The target was an ArsR/SmtB family transcription factor from Thermodesulfobacteriota.

Target sequence: MEQIDPNKLQKNAKKAAGLLKSMSHPSRLMVLCHLMNGECPVSVLNKAVPLSQSALSQHLASLRDAGLVETRRESQIIHYRLNSEAVADILQVLYRIYCKPKNEEELT

Starting nanobody binder, numbered sequentially along the chain: EVQLQASGGGLVQAGGSLRLSCAASRSLRTIIRVGWYRQAPGKQRELVASIASDDEKKYPDSVKGRFAISRDNAENTVYLQMNSLKPEDTAVYYCNTEGFLGRQFWGQGTQVTVSS

Co-folded model of the target and the binder:
Amino acid sequence: MEQIDPNKLQKNAKKAAGLLKSMSHPSRLMVLCHLMNGECPVSVLNKAVPLSQSALSQHLASLRDAGLVETRRESQIIHYRLNSEAVADILQVLYRIYCKPKNEEELT
Amino acid sequence: EVQLQASGGGLVQAGGSLRLSCAASRSLRTIIRVGWYRQAPGKQRELVASIASDDEKKYPDSVKGRFAISRDNAENTVYLQMNSLKPEDTAVYYCNTEGFLGRQFWGQGTQVTVSS
């Protein structure tokens, strides 16, 4: 078993904390969950998330600046997509903890 | 939008084996659960195996011990190994993914026919 370098652990902890800070808003979590299902135009996200257009744009800009989402232009439509495997892994854990329905185990 | 491509079906004698594959067009990291379902003529579609993102696996009693589900995240592919096949396993087999927020995606079916 390798010993953990304290300086590397501290650097990695700062990196992880930065990622978590970027995600740590209910509206950002909702946006990211929708993007787990595929890329999405801003208009579709705005219908799905209860925010003003300006508030949604601010959250999307912050997520893009953090490198967690990226854009693709199709004519005049801007699509957002998830750009972080770490975010996908974290959302899987959070979804399992908070969103797992009671009768999920039932086979039909 | 997930595209699912199921393959590996065919005709096999009772007692034989088949391995089904389901290739996904998007990373399995973004998918909650992958399932294999089957539908025989005149019957409802039923689950035969599923695997969650944390590798939790589920099987109904009718196939438990005979079928095994597995996945390969690098290839974005889920497999169903079917052993000790019986004529009652004859059906069209479908793969399905459960995405976030209740989204479901289905592949085209692949026919499995088990002759006596």

All structures and effects on binding were computed rather than measured.

Round 1 combined T30V and I32Y in CDR1, where the binder's Thr30 lay against target Met36 and its Ile32 against target Tyr95. Together, the mutations were predicted to strongly disfavor binding. No reliable pose emerged, and neither could be blamed individually.

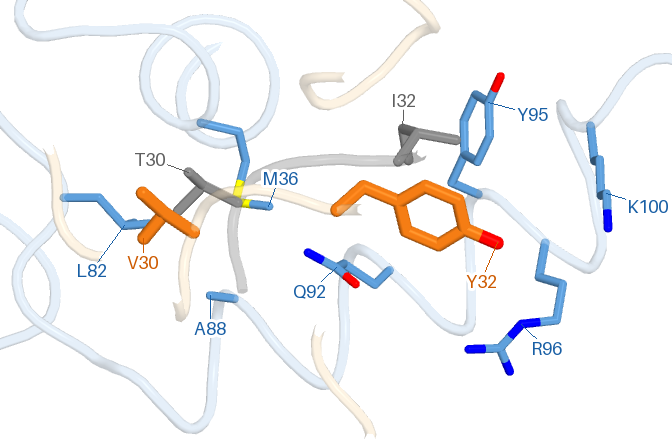
T30V and I32Y near target Met36, Gln92 and Tyr95, with old side chains gray, new ones orange and target residues blue. In every panel, a dashed line is a polar contact in that particular model; the discussion ignores those that don't recur across predictions.

Round 2 introduced F105W in CDR3, where phenylalanine only grazed target Asn37. The variant was predicted to bind better and became the parent. Trp105 packed against Asn37, probably because its larger ring system reached the amide side chain more fully.

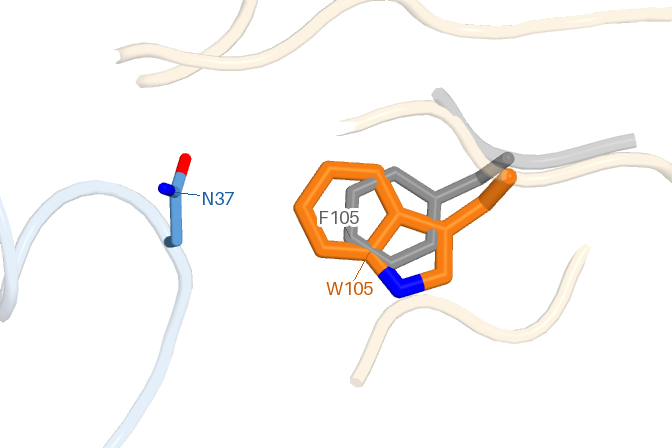
F105W beside target Asn37.

Round 3 tested T30V alone, replacing the threonine that touched target Met36. In its presence, modelled binding appeared diminished, and the parent was kept. Valine, similar in shape but lacking the hydroxyl, still touched Met36, so the contacts did not explain the decline.

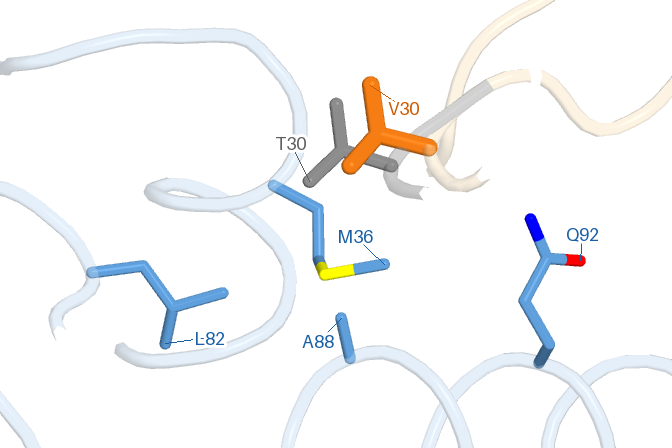
T30V with target Met36, Ala88 and Gln92.

Round 4 tested I32Y alone, replacing the isoleucine against target Tyr95. The variant's predicted binding fell far short of the parent's. It had no dependable pose, suggesting that the loop, as it then stood, could not accommodate the larger ring.

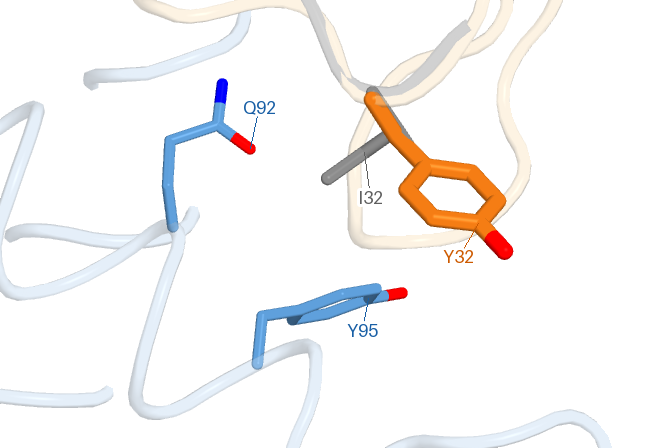
I32Y overlaid on the parent's pose, near target Gln92 and Tyr95.

Round 5 placed I32P at the same contact with target Tyr95. This mutation was computed to strongly disfavor binding and was dropped. The binder could not be placed with confidence. Proline restricts the backbone and lacks an amide hydrogen, which may have distorted CDR1.

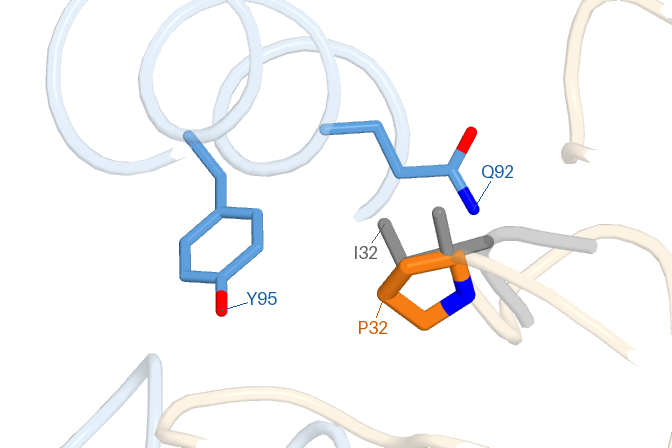
I32P near target Gln92 and Tyr95.

Round 6 combined R26N and R29Q in CDR1 with F100S in CDR3. Arg26 hydrogen-bonded to the backbone of target Met36 and Asn37, while Arg29 touched target Glu85 and formed a salt bridge with Asp89. The binder's Phe100 nestled among target Cys33, Met36, Leu91, Gln92 and Tyr95. The variant was predicted to bind far worse than the parent and gave no trustworthy pose. The loss of two positive charges, the central hydrophobic ring or both could have been responsible.

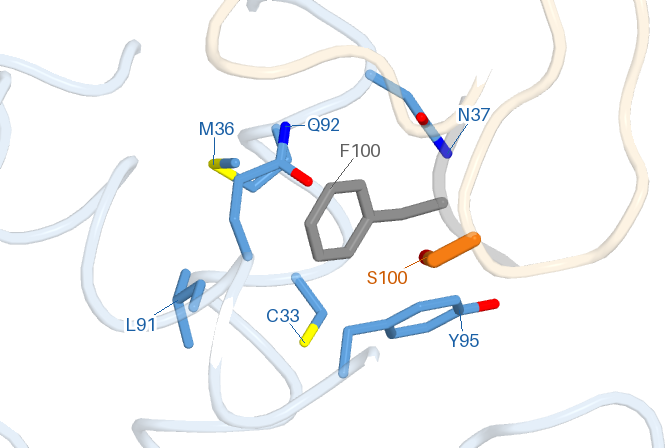
F100S overlaid on the parent's pose, among target Cys33, Met36, Leu91 and Tyr95.

Round 7 joined D54N in CDR2 to R103N and the reversion W105F in CDR3. Asp54 formed a salt bridge with target Arg96, and both Arg103 and Trp105 rested on target Asn37. With these mutations, modelled binding appeared greatly diminished, and they were discarded. The pose was unresolved. Undoing the tryptophan's gain while removing a charge pair plausibly contributed.

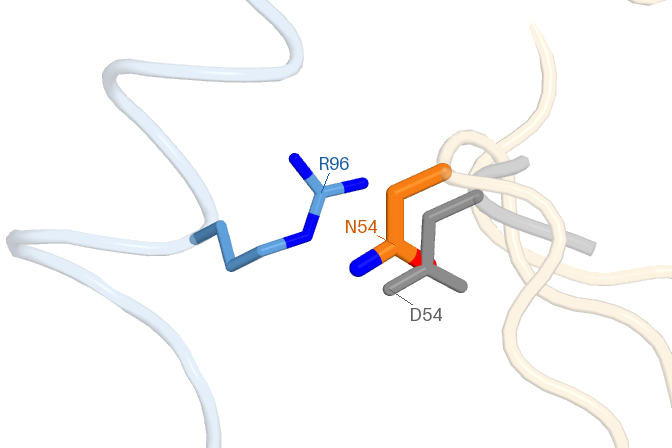
D54N beside target Arg96.

Round 8 made I31V, S53H and L101D, one in each CDR. The Ile31 backbone and Ser53 hydrogen-bonded to target Gln92, while Leu101 lay on target Cys33 and His34 and bonded to Tyr95 through its backbone. Predicted binding greatly underperformed that of the parent, with no credible pose. Burying a carboxylate in place of leucine could be costly, as could crowding Gln92 with histidine, but these effects were not separated.

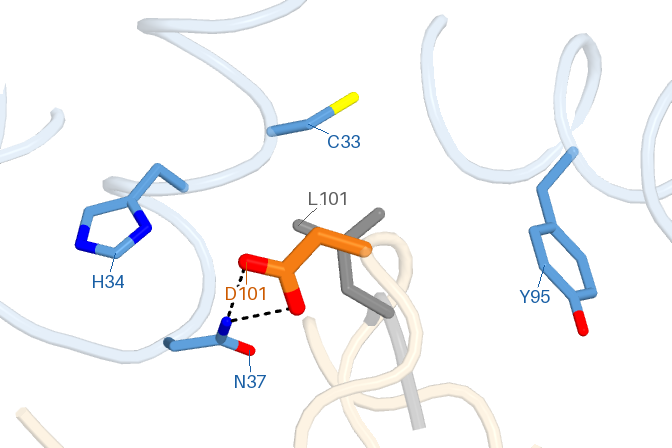
L101D near target Cys33, His34 and Tyr95.

Round 9 paired T30L with F100H, altering the threonine on target Met36 and the phenylalanine in the neighboring hydrophobic patch. The pair was predicted to strongly disfavor binding and was not retained. No reliable complex was obtained. A polar imidazole may have suited the patch poorly, although the bulkier leucine could also have interfered.

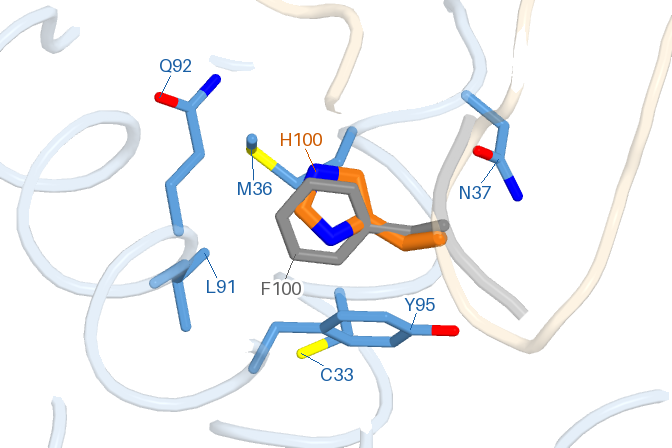
F100H among target Cys33, Met36, Leu91 and Tyr95.

Round 10 combined I31F, L101F and G102N. Ile31 bonded to target Gln92 through its backbone, Leu101 contacted target Cys33, His34 and Tyr95, and Gly102 only brushed Tyr95. The variant was computed to bind better, and all three mutations were carried forward. Phe31 kept the backbone bond, Asn102 made no lasting contact, and the binder's Ser53 now also packed on Gln92. Phe101 lost the bond to Tyr95 but covered target Met30 as well as Cys33 and His34. This wider nonpolar coverage may have helped, though no mutation was isolated.

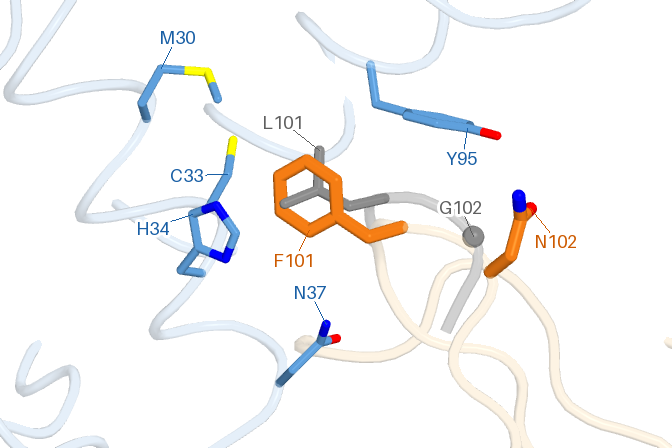
L101F and G102N near target Met30, Cys33, His34 and Tyr95.

Round 11 introduced F100V, where the ring then contacted target Cys33, Met36, Leu91 and Tyr95. In its presence, predicted binding appeared sharply diminished, and the parent stood. Valine kept the backbone hydrogen bond to target Asn37 but no longer reached Leu91. The binder's Thr30 lost target Met36, and Phe101 lost target Met30 while regaining its bond to Tyr95. Valine was probably too small to fill the site, so hydrophobicity alone seemed insufficient.

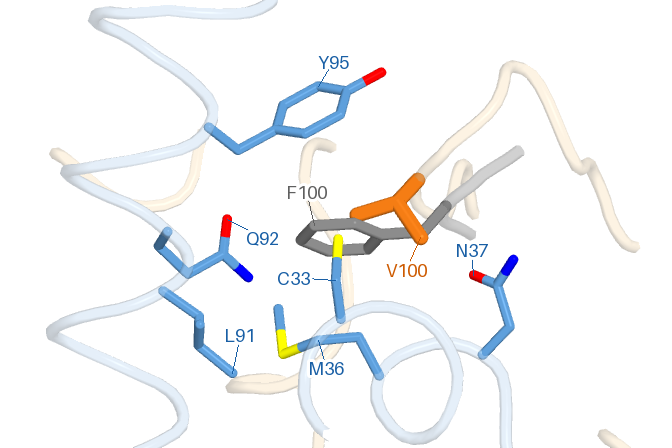
F100V among target Cys33, Met36, Leu91 and Tyr95.

Round 12 applied T30V and I32Y to the current parent, in which Thr30 and Ile32 still touched target Met36 and Tyr95, respectively. The variant's predicted binding outperformed the parent's, and both mutations were adopted. In a shifted pose, Val30 stayed on Met36 and Tyr32 spanned target Tyr95 and Arg96. Phe101 traded its contact with target Met30 for the backbone bond to Tyr95, and Arg26 let go of target Asn37. The same pair had fared badly in round 1, so the intervening mutations, perhaps including the adjacent Phe31, apparently permitted an arrangement that accommodated it.

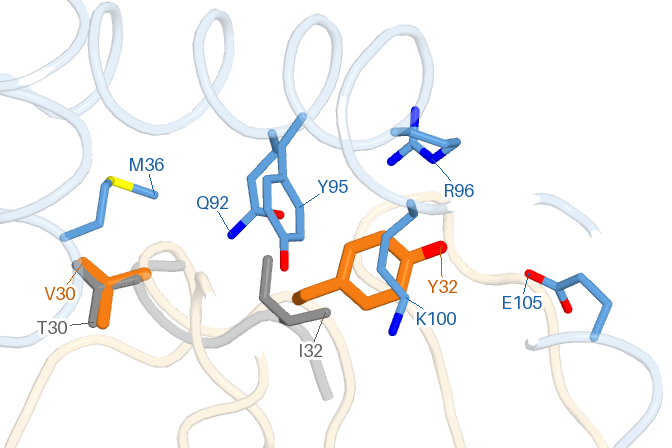
T30V and I32Y near target Met36, Tyr95 and Arg96.

Round 13 made Y32L, replacing the ring that lay across target Tyr95 and Arg96. The mutation was predicted to disfavor binding and was set aside. Leucine touched only Tyr95, and the pose moved. The binder's Phe100 lost a contact with target Gln92, while Phe101 returned to target Met30 and gave up its bond to Tyr95. In this background, tyrosine's longer reach toward Arg96 probably helped to hold the pose.

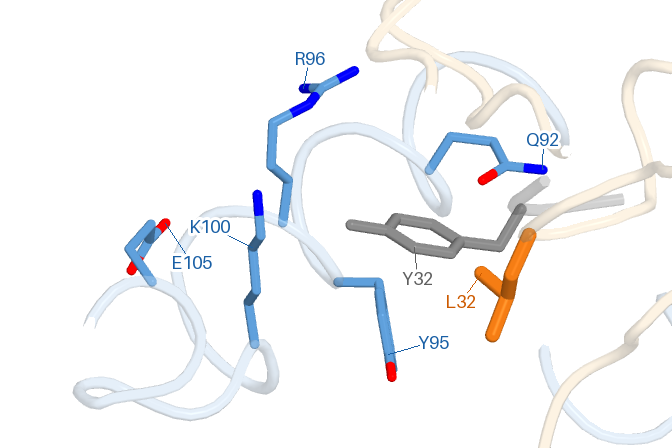
Y32L near target Gln92, Tyr95 and Arg96.

Round 14 paired R26N with R103Q. Arg26 hydrogen-bonded to the backbone of target Met36, and Arg103 rested against target Asn37. The variant was predicted to bind much worse than the parent and had no well-defined pose. The shorter, neutral side chains may have failed to reach this helix end, though their individual effects remained unknown.

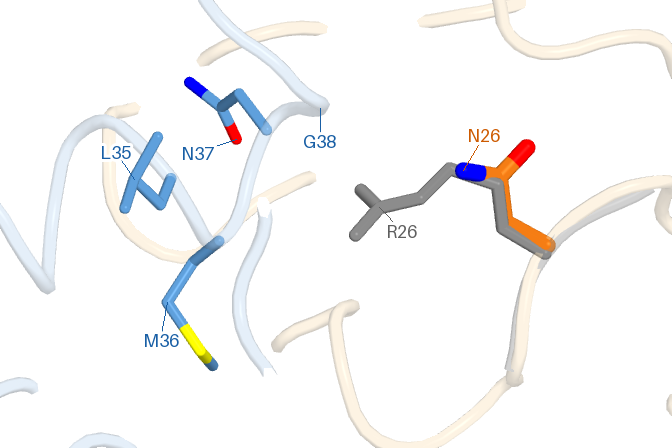
R26N overlaid on the parent's pose, near target Leu35, Met36, Asn37 and Gly38.

Round 15 introduced F31H at a residue whose backbone hydrogen-bonded to target Gln92. Modelled binding appeared diminished, and phenylalanine was retained. His31 preserved the bond, but the neighboring Tyr32 lost target Arg96. The phenyl ring may therefore have acted indirectly, by supporting the shape of CDR1.

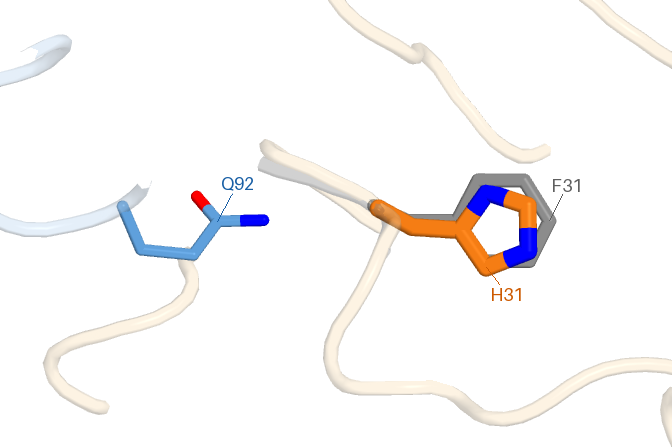
F31H beside target Gln92.

Round 16 made R26G, removing the side chain that bonded to the backbone of target Met36. The variant's predicted binding underperformed the parent's, and it was not kept. Gly26 had no persistent contact with the target. The lost hydrogen bond was a likely cause, possibly together with greater loop flexibility.

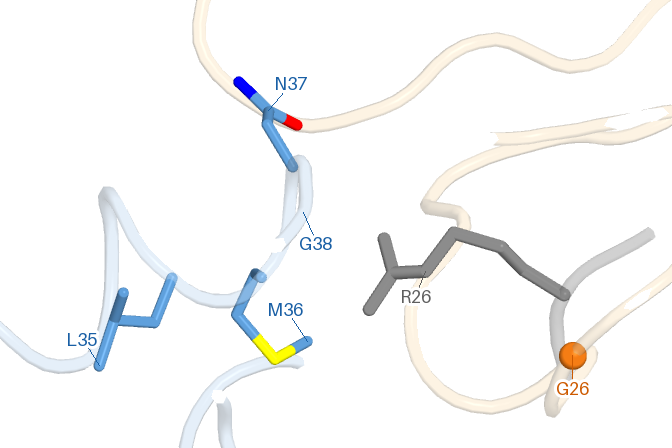
R26G near target Leu35, Met36, Asn37 and Gly38.

The best design came from round 12 and carried T30V, I31F, I32Y, L101F, G102N and F105W. It was predicted to bind far better than the starting nanobody, with moderate confidence in the modelled interface.

Final sequence: EVQLQASGGGLVQAGGSLRLSCAASRSLRVFYRVGWYRQAPGKQRELVASIASDDEKKYPDSVKGRFAISRDNAENTVYLQMNSLKPEDTAVYYCNTEGFFNRQWWGQGTQVTVSS

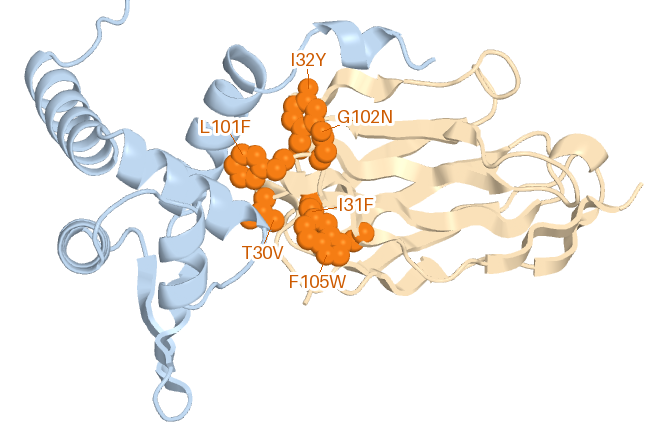
The final complex, with the target pale blue, the binder pale orange and side chains differing from the start as orange spheres.

For this target, the predictions favored a large hydrophobic ring at binder position 100, filling the patch around target Cys33, Met36, Leu91 and Tyr95. They preferred tryptophan at 105 against target Asn37, arginine at 26 reaching the target's Met36 backbone, and phenylalanine over histidine at 31. Tyrosine at 32, spanning target Tyr95 and Arg96, and valine at 30 were favored only after the round 10 mutations, which also placed Phe101 over target Cys33 and His34.

The best model retained a polar rim, with binder Arg29 paired to target Glu85 and Asp89, binder Asp54 to target Arg96, binder Ser53 to target Gln92, and binder Arg103 against target Asn37. These residues were changed only in combinations, so their individual importance remained uncertain. The predictions argued against a smaller side chain at 100, glycine at 26, and proline or leucine at 32. Less directly, they also disfavored polar residues at 100, a negative charge at 101 and neutralizing the charged rim.